Student: The target is primosomal replication protein N from Alcaligenaceae: MNRVQLRLLLSEVQPLRYTPAGLSVLDLVLRHQSEVIEAAHPRQLDFELEARAIGEVAEALSRLELGSFIEVEGFLNSTRKDSRRLILHIQRFTVVASNSIIV

The starting binder is an antibody Fv: VH: QVQLVESGPALVKPTQTLTLTCSFSGFSLSTAAVTPSWIRQPPGKALEWLALIYWKDNAAYSSSLKTRLTISKDTSKSQVVLTMTNMDPVDTATYYCARAIFDYEDGYYYFDLWGRGTLVTVSS VL: QPVLTQPPSASGTPGQRVTISCSGSSSIIDYRGVSWYQQVPGTAPKLLIYGDDDRASGVPDRFSGSKSATSASLAISGLQSEDEADYYCAAYGFRGTYGEVFGGGTKLTVL

Structure prediction before any mutation:
Amino acid sequence: MNRVQLRLLLSEVQPLRYTPAGLSVLDLVLRHQSEVIEAAHPRQLDFELEARAIGEVAEALSRLELGSFIEVEGFLNSTRKDSRRLILHIQRFTVVASNSIIV
Amino acid sequence: QVQLVESGPALVKPTQTLTLTCSFSGFSLSTAAVTPSWIRQPPGKALEWLALIYWKDNAAYSSSLKTRLTISKDTSKSQVVLTMTNMDPVDTATYYCARAIFDYEDGYYYFDLWGRGTLVTVSS
Amino acid sequence: QPVLTQPPSASGTPGQRVTISCSGSSSIIDYRGVSWYQQVPGTAPKLLIYGDDDRASGVPDRFSGSKSATSASLAISGLQSEDEADYYCAAYGFRGTYGEVFGGGTKLTVL
């Protein structure tokens, strides 16, 4: 099982690129902020996450303004063979009103 | 058989506009598989990426030179054109066109085929 | 200021192994693959390595590439006199630098 669900801020977006087959590819940086309970202690989370989308999802994300909040579903993989860096592959997203989840 | 050839060489005066044409043979510019690109090299100095153009005609440019550069292509003539405005003696360099291939696993372009290069001299 | 830093020169004798480094931030080096180009003086660059460690067609297996979080390396084993050239690393910039970025180049001398 490799499934990630996160609410994220759209922080950086590269211009669309294209595979040899003509599929759109979008590279992004997303920011997550939340609070969780770990071992009975509250813990503040604030981190950036590198992400990639392909096809129609990439095209749709490319039309969003920076600072948009999105709720994403996807999976994690390494950026390439033998890399320790992870990248989130976004399979779906919805745009979320900027409200209570951040506050 | 597969080949890229830059126009030139060129002698340009300061403030003039440079126009370079790259002619492609042995493959098509109408495919997403290739991305025409321009790189330059001042004498005795390092390579500097300038621009690329995607098969859908959208382009990317070096951030430091973006306001001076325009790249376009004519698929029917198998040509890619670079225009650089307001030339200065520091722009004297060998200009290369290249073919970039998208590496899906790594998510970047690498230049698998280069033209011979063309010397552009900017002097008064 | 080059975003990718290479030593300006390197040297070796025939038959030896030489390593050329390419240093940069992890957002450049470790984000995307690194490619390596050979340029014999007076000629166009030629692709040697792409995706950190994949050899281009026709490149001898004595050329190899490797990478860590902030550094990439080109290794040339069994050094030959025709390996005397300039070598450039390149990577696609995302964070802090946008577009394709070349290192400053390394002049390899075969003694």
């Amino acid at each position: 099982m490799n499934r990630v669900q996160l609410r994220l801020l759209l922080s950086e977006v590269q211009p669309l690129r294209y595979t040899p087959a003509g599929l759109s590819v979008l590279d992004l940086v997303l920011r997550h902020q939340s609070e969780v309970i770990e071992a009975a202690h509250p813990r503040q989370l604030d981190f950036e996450l590198e992400a990639r989308a392909i096809g129609e999802v990439a095209e749709a994300l490319s039309r969003l303004e920076l600072g948009s909040f999105i709720e994403v579903e996807g999976f994690l993989n390494s950026t390439r063979k033998d890399s320790r860096r992870l990248i989130l592959h976004i399979q779906r997203f919805t745009v979320v009103a900027s409200n209570s989840i951040i506050v | 058989q597969v080949q890229l050839v830059e126009s030139g060489p060129a002698l340009v005066k300061p403030t003039q506009t440079l126009t370079l044409t790259c002619s492609f043979s042995g493959f098509s510019l109408s495919t997403a598989a290739v991305t025409p690109s321009w790189i330059r090299q001042p004498p005795g100095k390092a390579l500097e990426w300038l621009a690329l153009i995607y098969w859908k005609d959208n382009a990317a440019y070096s951030s430091s030179l973006k306001t001076r550069l325009t790249i376009s292509k004519d698929t029917s003539k198998s040509q890619v054109v670079l225009t650089m405005t307001n030339m200065d003696p520091v722009d004297t360099a060998t200009y290369y066109c290249a073919r970039a291939i998208f590496d899906y696993e790594d998510g970047y372009y690498y230049f698998d085929l280069w033209g011979r290069g063309t010397l552009v001299t900017v002097s008064s | 200021q080059p975003v990718l830093t290479q030593p300006p020169s390197a040297s070796g004798t025939p038959g030896q192994r030489v390593t050329i480094s390419c240093s940069g931030s992890s957002s450049i080096i470790d984000y995307r693959g690194v490619s390596w180009y050979q340029q014999v003086p007076g000629t166009a660059p030629k692709l040697l390595i792409y995706g950190d460690d994949d050899r281009a067609s026709g490149v001898p297996d004595r050329f190899s590439g490797s990478k860590s979080a902030t550094s990439a390396s080109l290794a040339i084993s069994g050094l030959q006199s025709e390996d005397e050239a300039d070598y450039y690393c390149a990577a696609y910039g995302f964070r802090g630098t946008y577009g394709e970025v070349f290192g400053g180049g390394t002049k390899l001398t075969v003694l």

Where do they meet?

Tutor: The structures and changes in binding described here are predictions, not measurements. Numbering is sequential along each chain, without an antibody scheme. The heavy chain sits mainly over target R17 to V25, including P20 in a loop. The light chain meets target Q14 and P15, strands bearing V29 and the acidic E12, D27 and E48, and a basic loop containing R80 and R85.

Student: Should heavy-chain A32P + heavy-chain G107Y + light-chain Y31N bind worse than the start?

Tutor: No, it is predicted to bind better, and becomes the working design. In CDR-H3, heavy-chain Y107 replaces a glycine with no lasting contact, lies against target V25, R52 and I54, and makes a backbone hydrogen bond with R17. In CDR-H1, P32 keeps target P20 and adds A21. Light-chain position 31 only grazes the target either way. The new tyrosine plausibly fills empty space, but this step isolates no substitution.

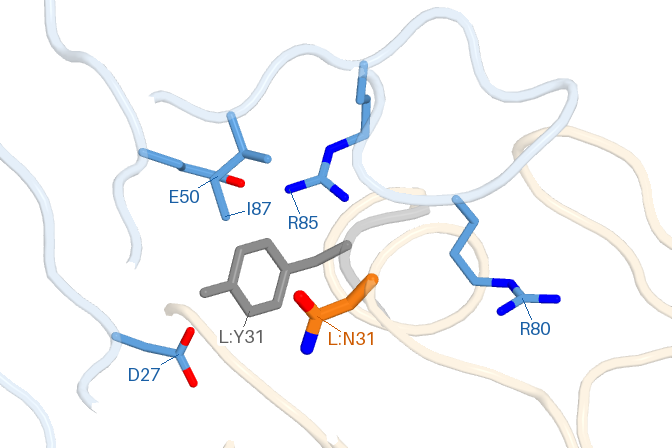
Light-chain Y31N, with the old side chain gray and the new one orange, near target D27, E50, R80, R85 and I87 in blue. In every panel, a dashed line is a polar contact in that particular model; the description keeps to bonds found in a majority of the models.

Student: Is binding better after light-chain N31F, or not?

Tutor: Better, yes, in the prediction, and it is kept. Where the asparagine skimmed the surface, this CDR-L1 phenylalanine rests against target D27, E50, T79 and I87. A nonpolar ring probably suits the isoleucine and the carbon portions of its neighbours. The original tyrosine hardly engaged, so a ring alone may not suffice.

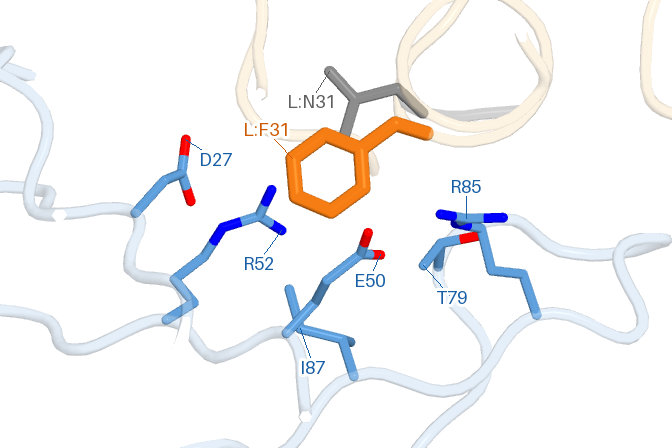
Light-chain N31F beside target D27, E50, T79 and I87.

Student: Does light-chain Y98G compromise recognition of the target?

Tutor: Yes, predicted recognition is badly compromised, so Y98 stays. This CDR-L3 tyrosine lies against target P15, whereas glycine only brushes Q14. Aromatic rings pack well on proline, and losing that fit, perhaps with added loop flexibility, is the likely cost.

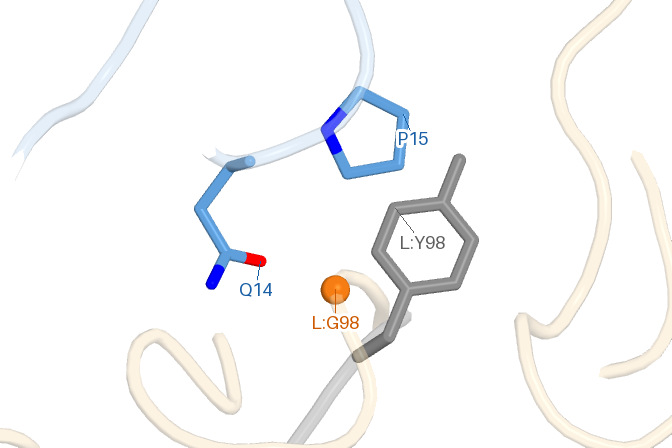
Light-chain Y98G beside target Q14 and P15.

Student: Is heavy-chain Y109E + F111I better, worse or the same as the working design?

Tutor: Better, as modelled, and both are carried forward. In CDR-H3, Y109 hydrogen-bonds to the backbone of target Y18; E109 instead lies against target R17 and forms a salt bridge with it. Position 111 has no persistent contact before or after. Charge pairing is a reasonable explanation, though I111 could contribute indirectly.

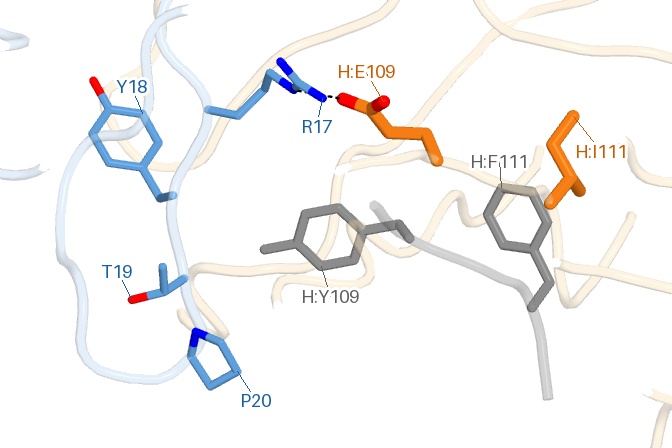
Heavy-chain Y109E + F111I with target R17, Y18, T19 and P20.

Student: Say what light-chain Y98H does to the interaction.

Tutor: Nothing notable; the predicted interaction holds, and the working design keeps Y98. Tyrosine here touches target Q14 and P15, and histidine retains P15. Set beside glycine, this suggests that a flat ring against the proline is what counts.

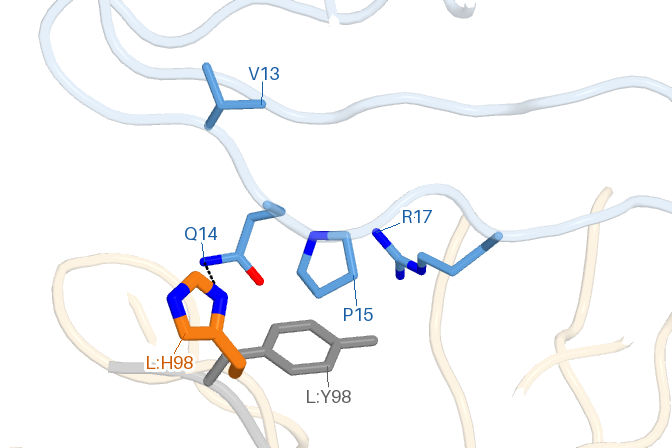
Light-chain Y98H near target V13, Q14, P15 and R17.

Student: Is heavy-chain A33G + light-chain F94P deleterious to binding?

Tutor: Yes, strongly so in the prediction, and neither is kept. Light-chain F94 in CDR-L3 spans target Q14, D27, V29 and E50, while proline scarcely reaches Q14. Heavy-chain position 33 trades packing on target P20 for a backbone hydrogen bond with Y18. Uncovering the strands probably hurts, but either substitution could contribute.

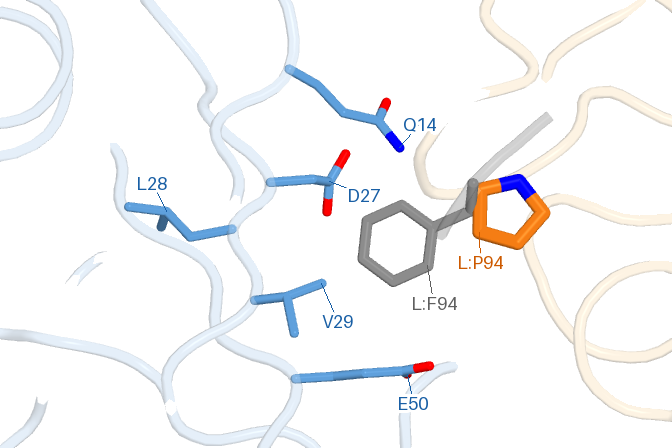
Light-chain F94P with target Q14, D27, L28, V29 and E50.

Student: Should heavy-chain D106S + light-chain R95P bind worse than the working design?

Tutor: Yes, it is expected to bind worse, and is dropped. Heavy-chain S106 loses the aspartate's salt bridge to target R80 and hydrogen bond to the K81 backbone. Light-chain P95 still touches target V29 but lacks the arginine's salt bridges to E48 and E50. Lost charge pairing at either place may be responsible.

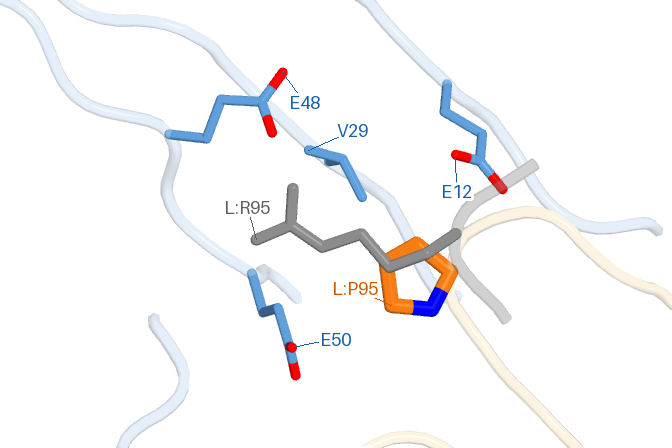
Light-chain R95P with target E12, V29, E48 and E50.

Student: Is binding better after light-chain D30R + G93P + R95H, or not?

Tutor: Not better. It is computed to be far worse, and all are discarded. The binder's D30 is peripheral, but R30 brings positive charge against target R85. H95 loses the bridges to target E48 and E50, and P93 loses a glancing contact with Q14. Poorer charge matching is a plausible cause, and proline may also strain the loop.

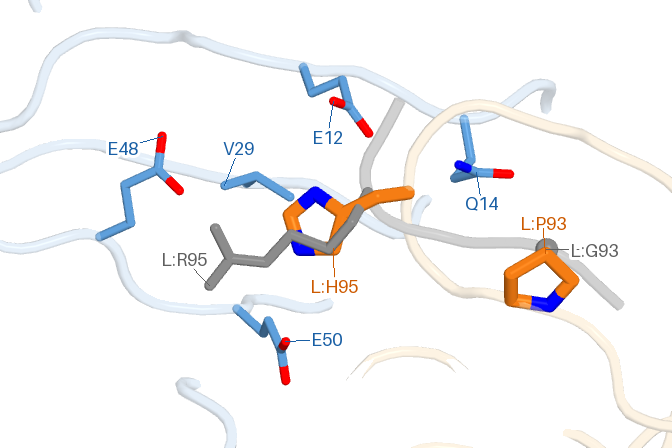
Light-chain R95H + G93P with target E12, Q14, V29, E48 and E50.

Student: Does heavy-chain P32E + Y104L compromise recognition?

Tutor: Yes, predicted recognition suffers greatly, so the working design stands. P32 nestles against target P20 and G22, whereas glutamate finds no steady partner. L104 keeps the tyrosine's contact with target T19 but loses P20. Both withdraw from the same uncharged turn, which may explain the result.

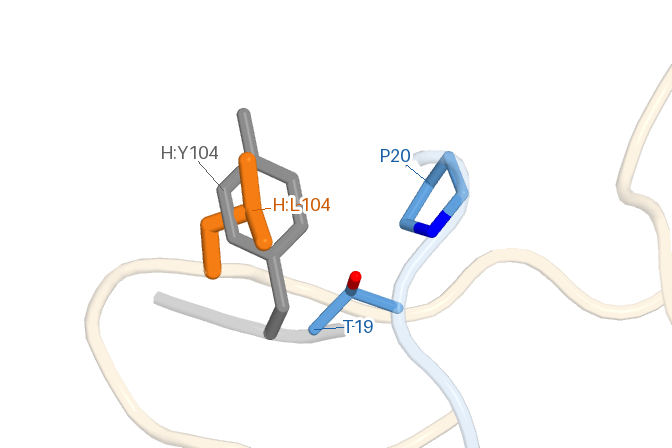
Heavy-chain Y104L beside target T19 and P20.

Student: Is heavy-chain Y107R + light-chain Y98R better, worse or the same?

Tutor: Much worse, by prediction, and it is set aside. Heavy-chain Y107 covers target V25, R52 and I54; arginine reaches toward S78 and T79 instead, with its charge near R52. Light-chain R98 gives up the packing on target P15. Lost ring contacts and repulsion probably outweigh the new hydrogen bonds to the target's backbone.

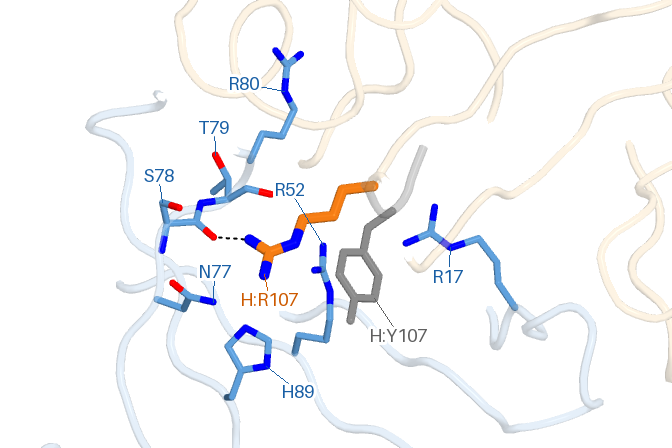
Heavy-chain Y107R among target R17, R52, S78, T79 and R80.

Student: Say what heavy-chain Y107T + light-chain F31Y does to the interaction.

Tutor: It loosens the modelled interaction and is not kept. Heavy-chain T107 touches target R80 but leaves V25, R52 and I54. Light-chain Y31 hydrogen-bonds to target D27, abandoning the phenylalanine's contacts with E50, T79 and I87. Threonine may be too small, and the added hydroxyl may redirect the ring; their effects cannot be separated.

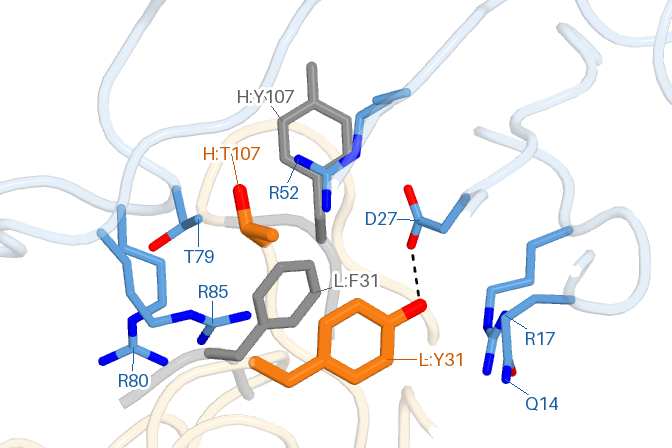
Light-chain F31Y + heavy-chain Y107T with target D27, R52, T79 and R80.

Student: Is light-chain F94P + Y98P deleterious to binding?

Tutor: Yes, it is predicted to be deleterious, so both aromatics stay. P94 loses the phenylalanine's spread over target D27, V29 and E50, and P98 no longer holds Q14 or P15. Proline seems too compact to replace either side chain.

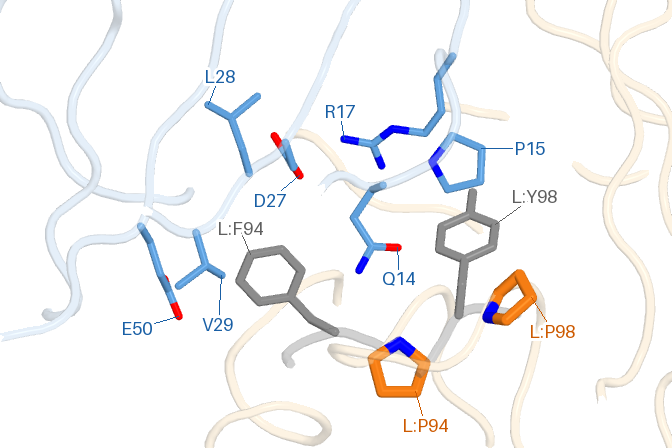
Light-chain F94P + Y98P with target Q14, P15, D27, V29 and E50.

Student: Should light-chain R95I + Y98S bind worse than the working design?

Tutor: Yes, weaker binding is expected, and it is dropped. Isoleucine retains target V29 but cannot pair with E48 and E50, while serine loses P15. Both losses plausibly matter. The contacts do not explain why this step and the previous one cost less than Y98G alone.

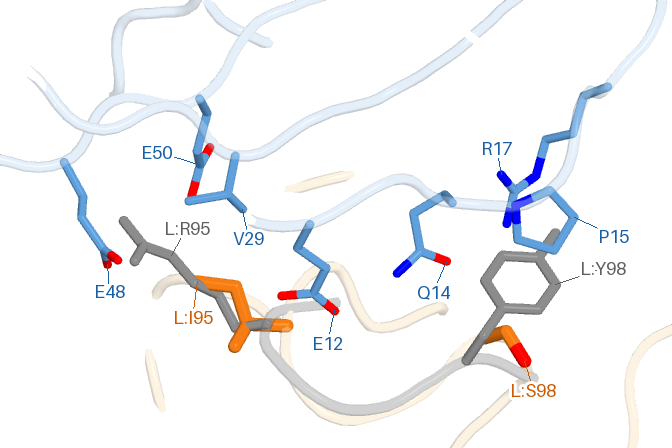
Light-chain R95I + Y98S with target Q14, P15, V29, E48 and E50.

Student: Is binding better after heavy-chain A33L, or not?

Tutor: No, the prediction is worse, and A33 remains. Both side chains touch target P20, so that contact gives no explanation. Nearby, heavy-chain Y54 loses target P15 and heavy-chain N58 switches from target L16 to Y18, suggesting that the extra bulk shifts the fit.

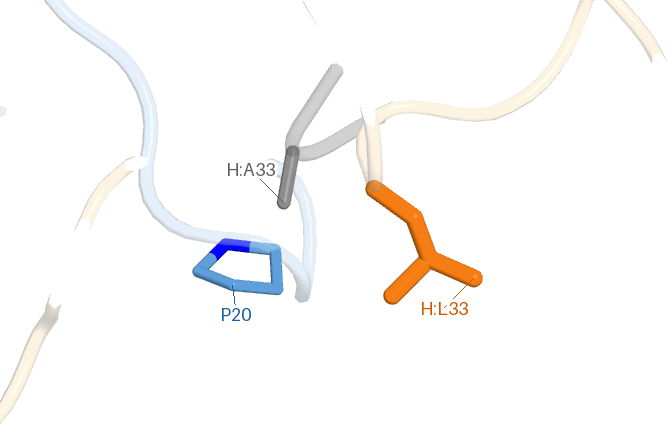
Heavy-chain A33L beside target P20, with the old binder laid onto the new pose.

Student: Does light-chain G96R compromise recognition?

Tutor: No, predicted recognition is essentially unaffected, and G96 is retained. Either residue hydrogen-bonds to target E12 through its backbone. The arginine forms no salt bridge, so its charge apparently goes unused.

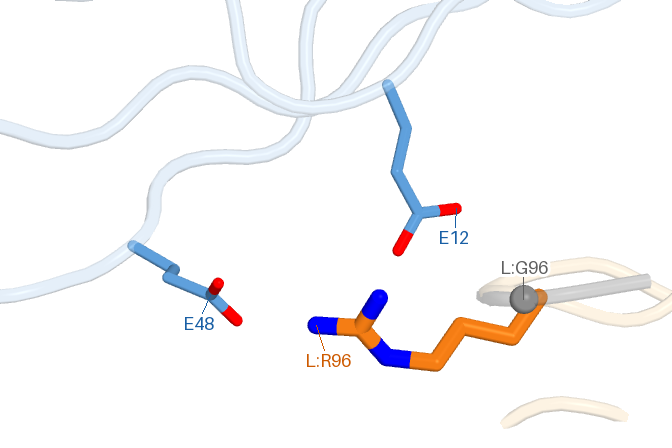
Light-chain G96R near target E12 and E48.

Student: Is heavy-chain P32L better, worse or the same?

Tutor: Far worse, as computed, so P32 stays. Leucine touches target P20 but loses G22, and elsewhere heavy-chain Y104 leaves target P20 and heavy-chain D106 leaves target R80. Proline's compact, rigid ring may set the shape of CDR-H1 against this turn.

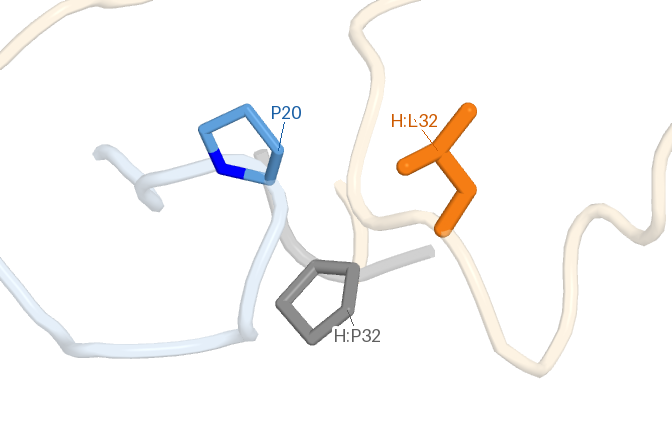
Heavy-chain P32L beside target P20, with the old binder superposed on the new pose.

Student: Say what heavy-chain Y108E + light-chain R32Y does to the interaction.

Tutor: It tightens the predicted interaction, and both join the working design. Light-chain R32 pairs with target D27 but sits near the positive R17 and R52. Tyrosine removes that like charge, touching and hydrogen-bonding to both R17 and D27. Heavy-chain E108 turns a marginal contact into a salt bridge with target R80, as heavy-chain D106 loses its own. Both substitutions appear to suit the target's arginines, though neither is isolated.

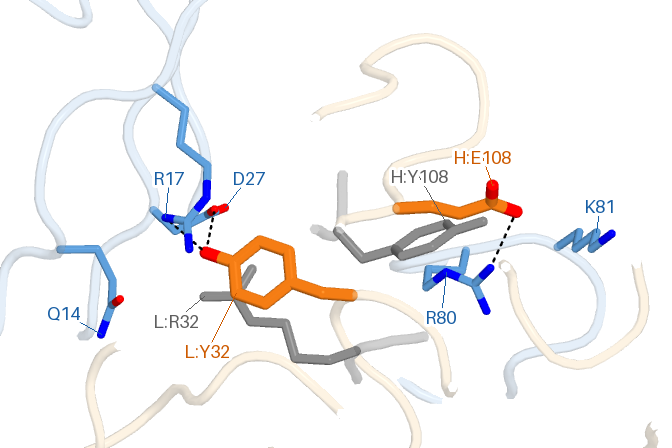
Light-chain R32Y + heavy-chain Y108E with target Q14, R17, D27, R80 and K81.

Student: Is heavy-chain Y104H + heavy-chain Y107R + light-chain R95W deleterious to binding?

Tutor: Yes, severely in the prediction, and none is kept. Heavy-chain H104 loses target V25 and I54. Heavy-chain R107 leaves target V25 and D27 and again places positive charge near R52. Light-chain W95 covers target V29, E48 and E50 without the salt bridges. The new contacts apparently cannot repay the lost packing and charge matching.

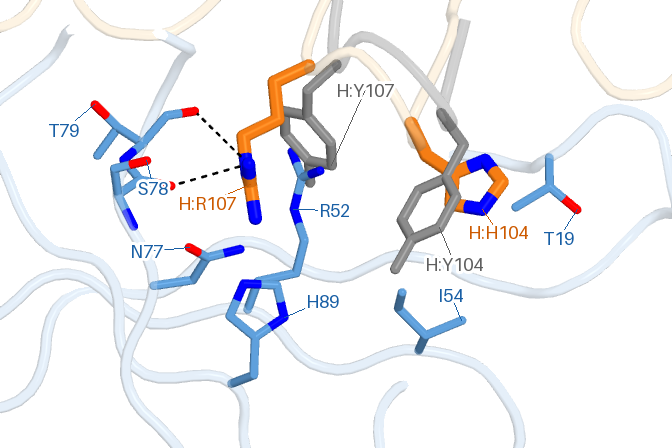
Heavy-chain Y107R + Y104H with target T19, R52, I54, S78, T79 and H89.

Student: Which design is best overall?

Tutor: The one carrying heavy-chain A32P + G107Y + Y108E + Y109E + F111I and light-chain Y31F + R32Y. It is predicted to bind far better than the start, with a confidently modelled interface.

Its sequence is: VH: QVQLVESGPALVKPTQTLTLTCSFSGFSLSTPAVTPSWIRQPPGKALEWLALIYWKDNAAYSSSLKTRLTISKDTSKSQVVLTMTNMDPVDTATYYCARAIFDYEDYEEYIDLWGRGTLVTVSS VL: QPVLTQPPSASGTPGQRVTISCSGSSSIIDFYGVSWYQQVPGTAPKLLIYGDDDRASGVPDRFSGSKSATSASLAISGLQSEDEADYYCAAYGFRGTYGEVFGGGTKLTVL

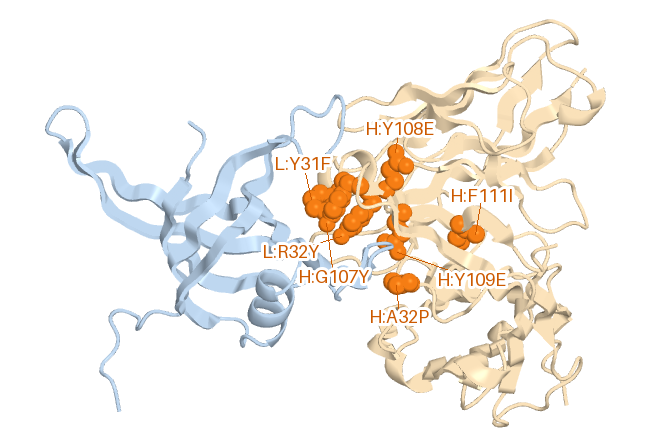
The whole final complex, with the target pale blue, the binder pale orange and side chains that differ from the start as orange spheres.

Student: What does this target want from a binder?

Tutor: The predictions favor rings laid over its exposed surface: heavy-chain Y104 and Y107 around target V25, light-chain F94 over target V29, light-chain F31 against target T79 and I87, and tyrosine or histidine at light-chain 98 against target P15. At the target's P20 turn, they favor the compact heavy-chain P32 and A33.

They also favor locally matched charge: heavy-chain E108 and E109 for target R80 and R17, light-chain R95 for target E48 and E50, and a neutral hydrogen-bonding tyrosine at light-chain 32 between target R17 and D27. Single substitutions support the choices at light-chain 31 and 98 and heavy-chain 32 and 33; the rest are inferred from combined steps.

They disfavor leucine at heavy-chain 32 or 33, removing the aromatic rings at light-chain 94 or 98, losing the charge at light-chain 95, and arginine at heavy-chain 107 or light-chain 30, where it faces the target's own arginines.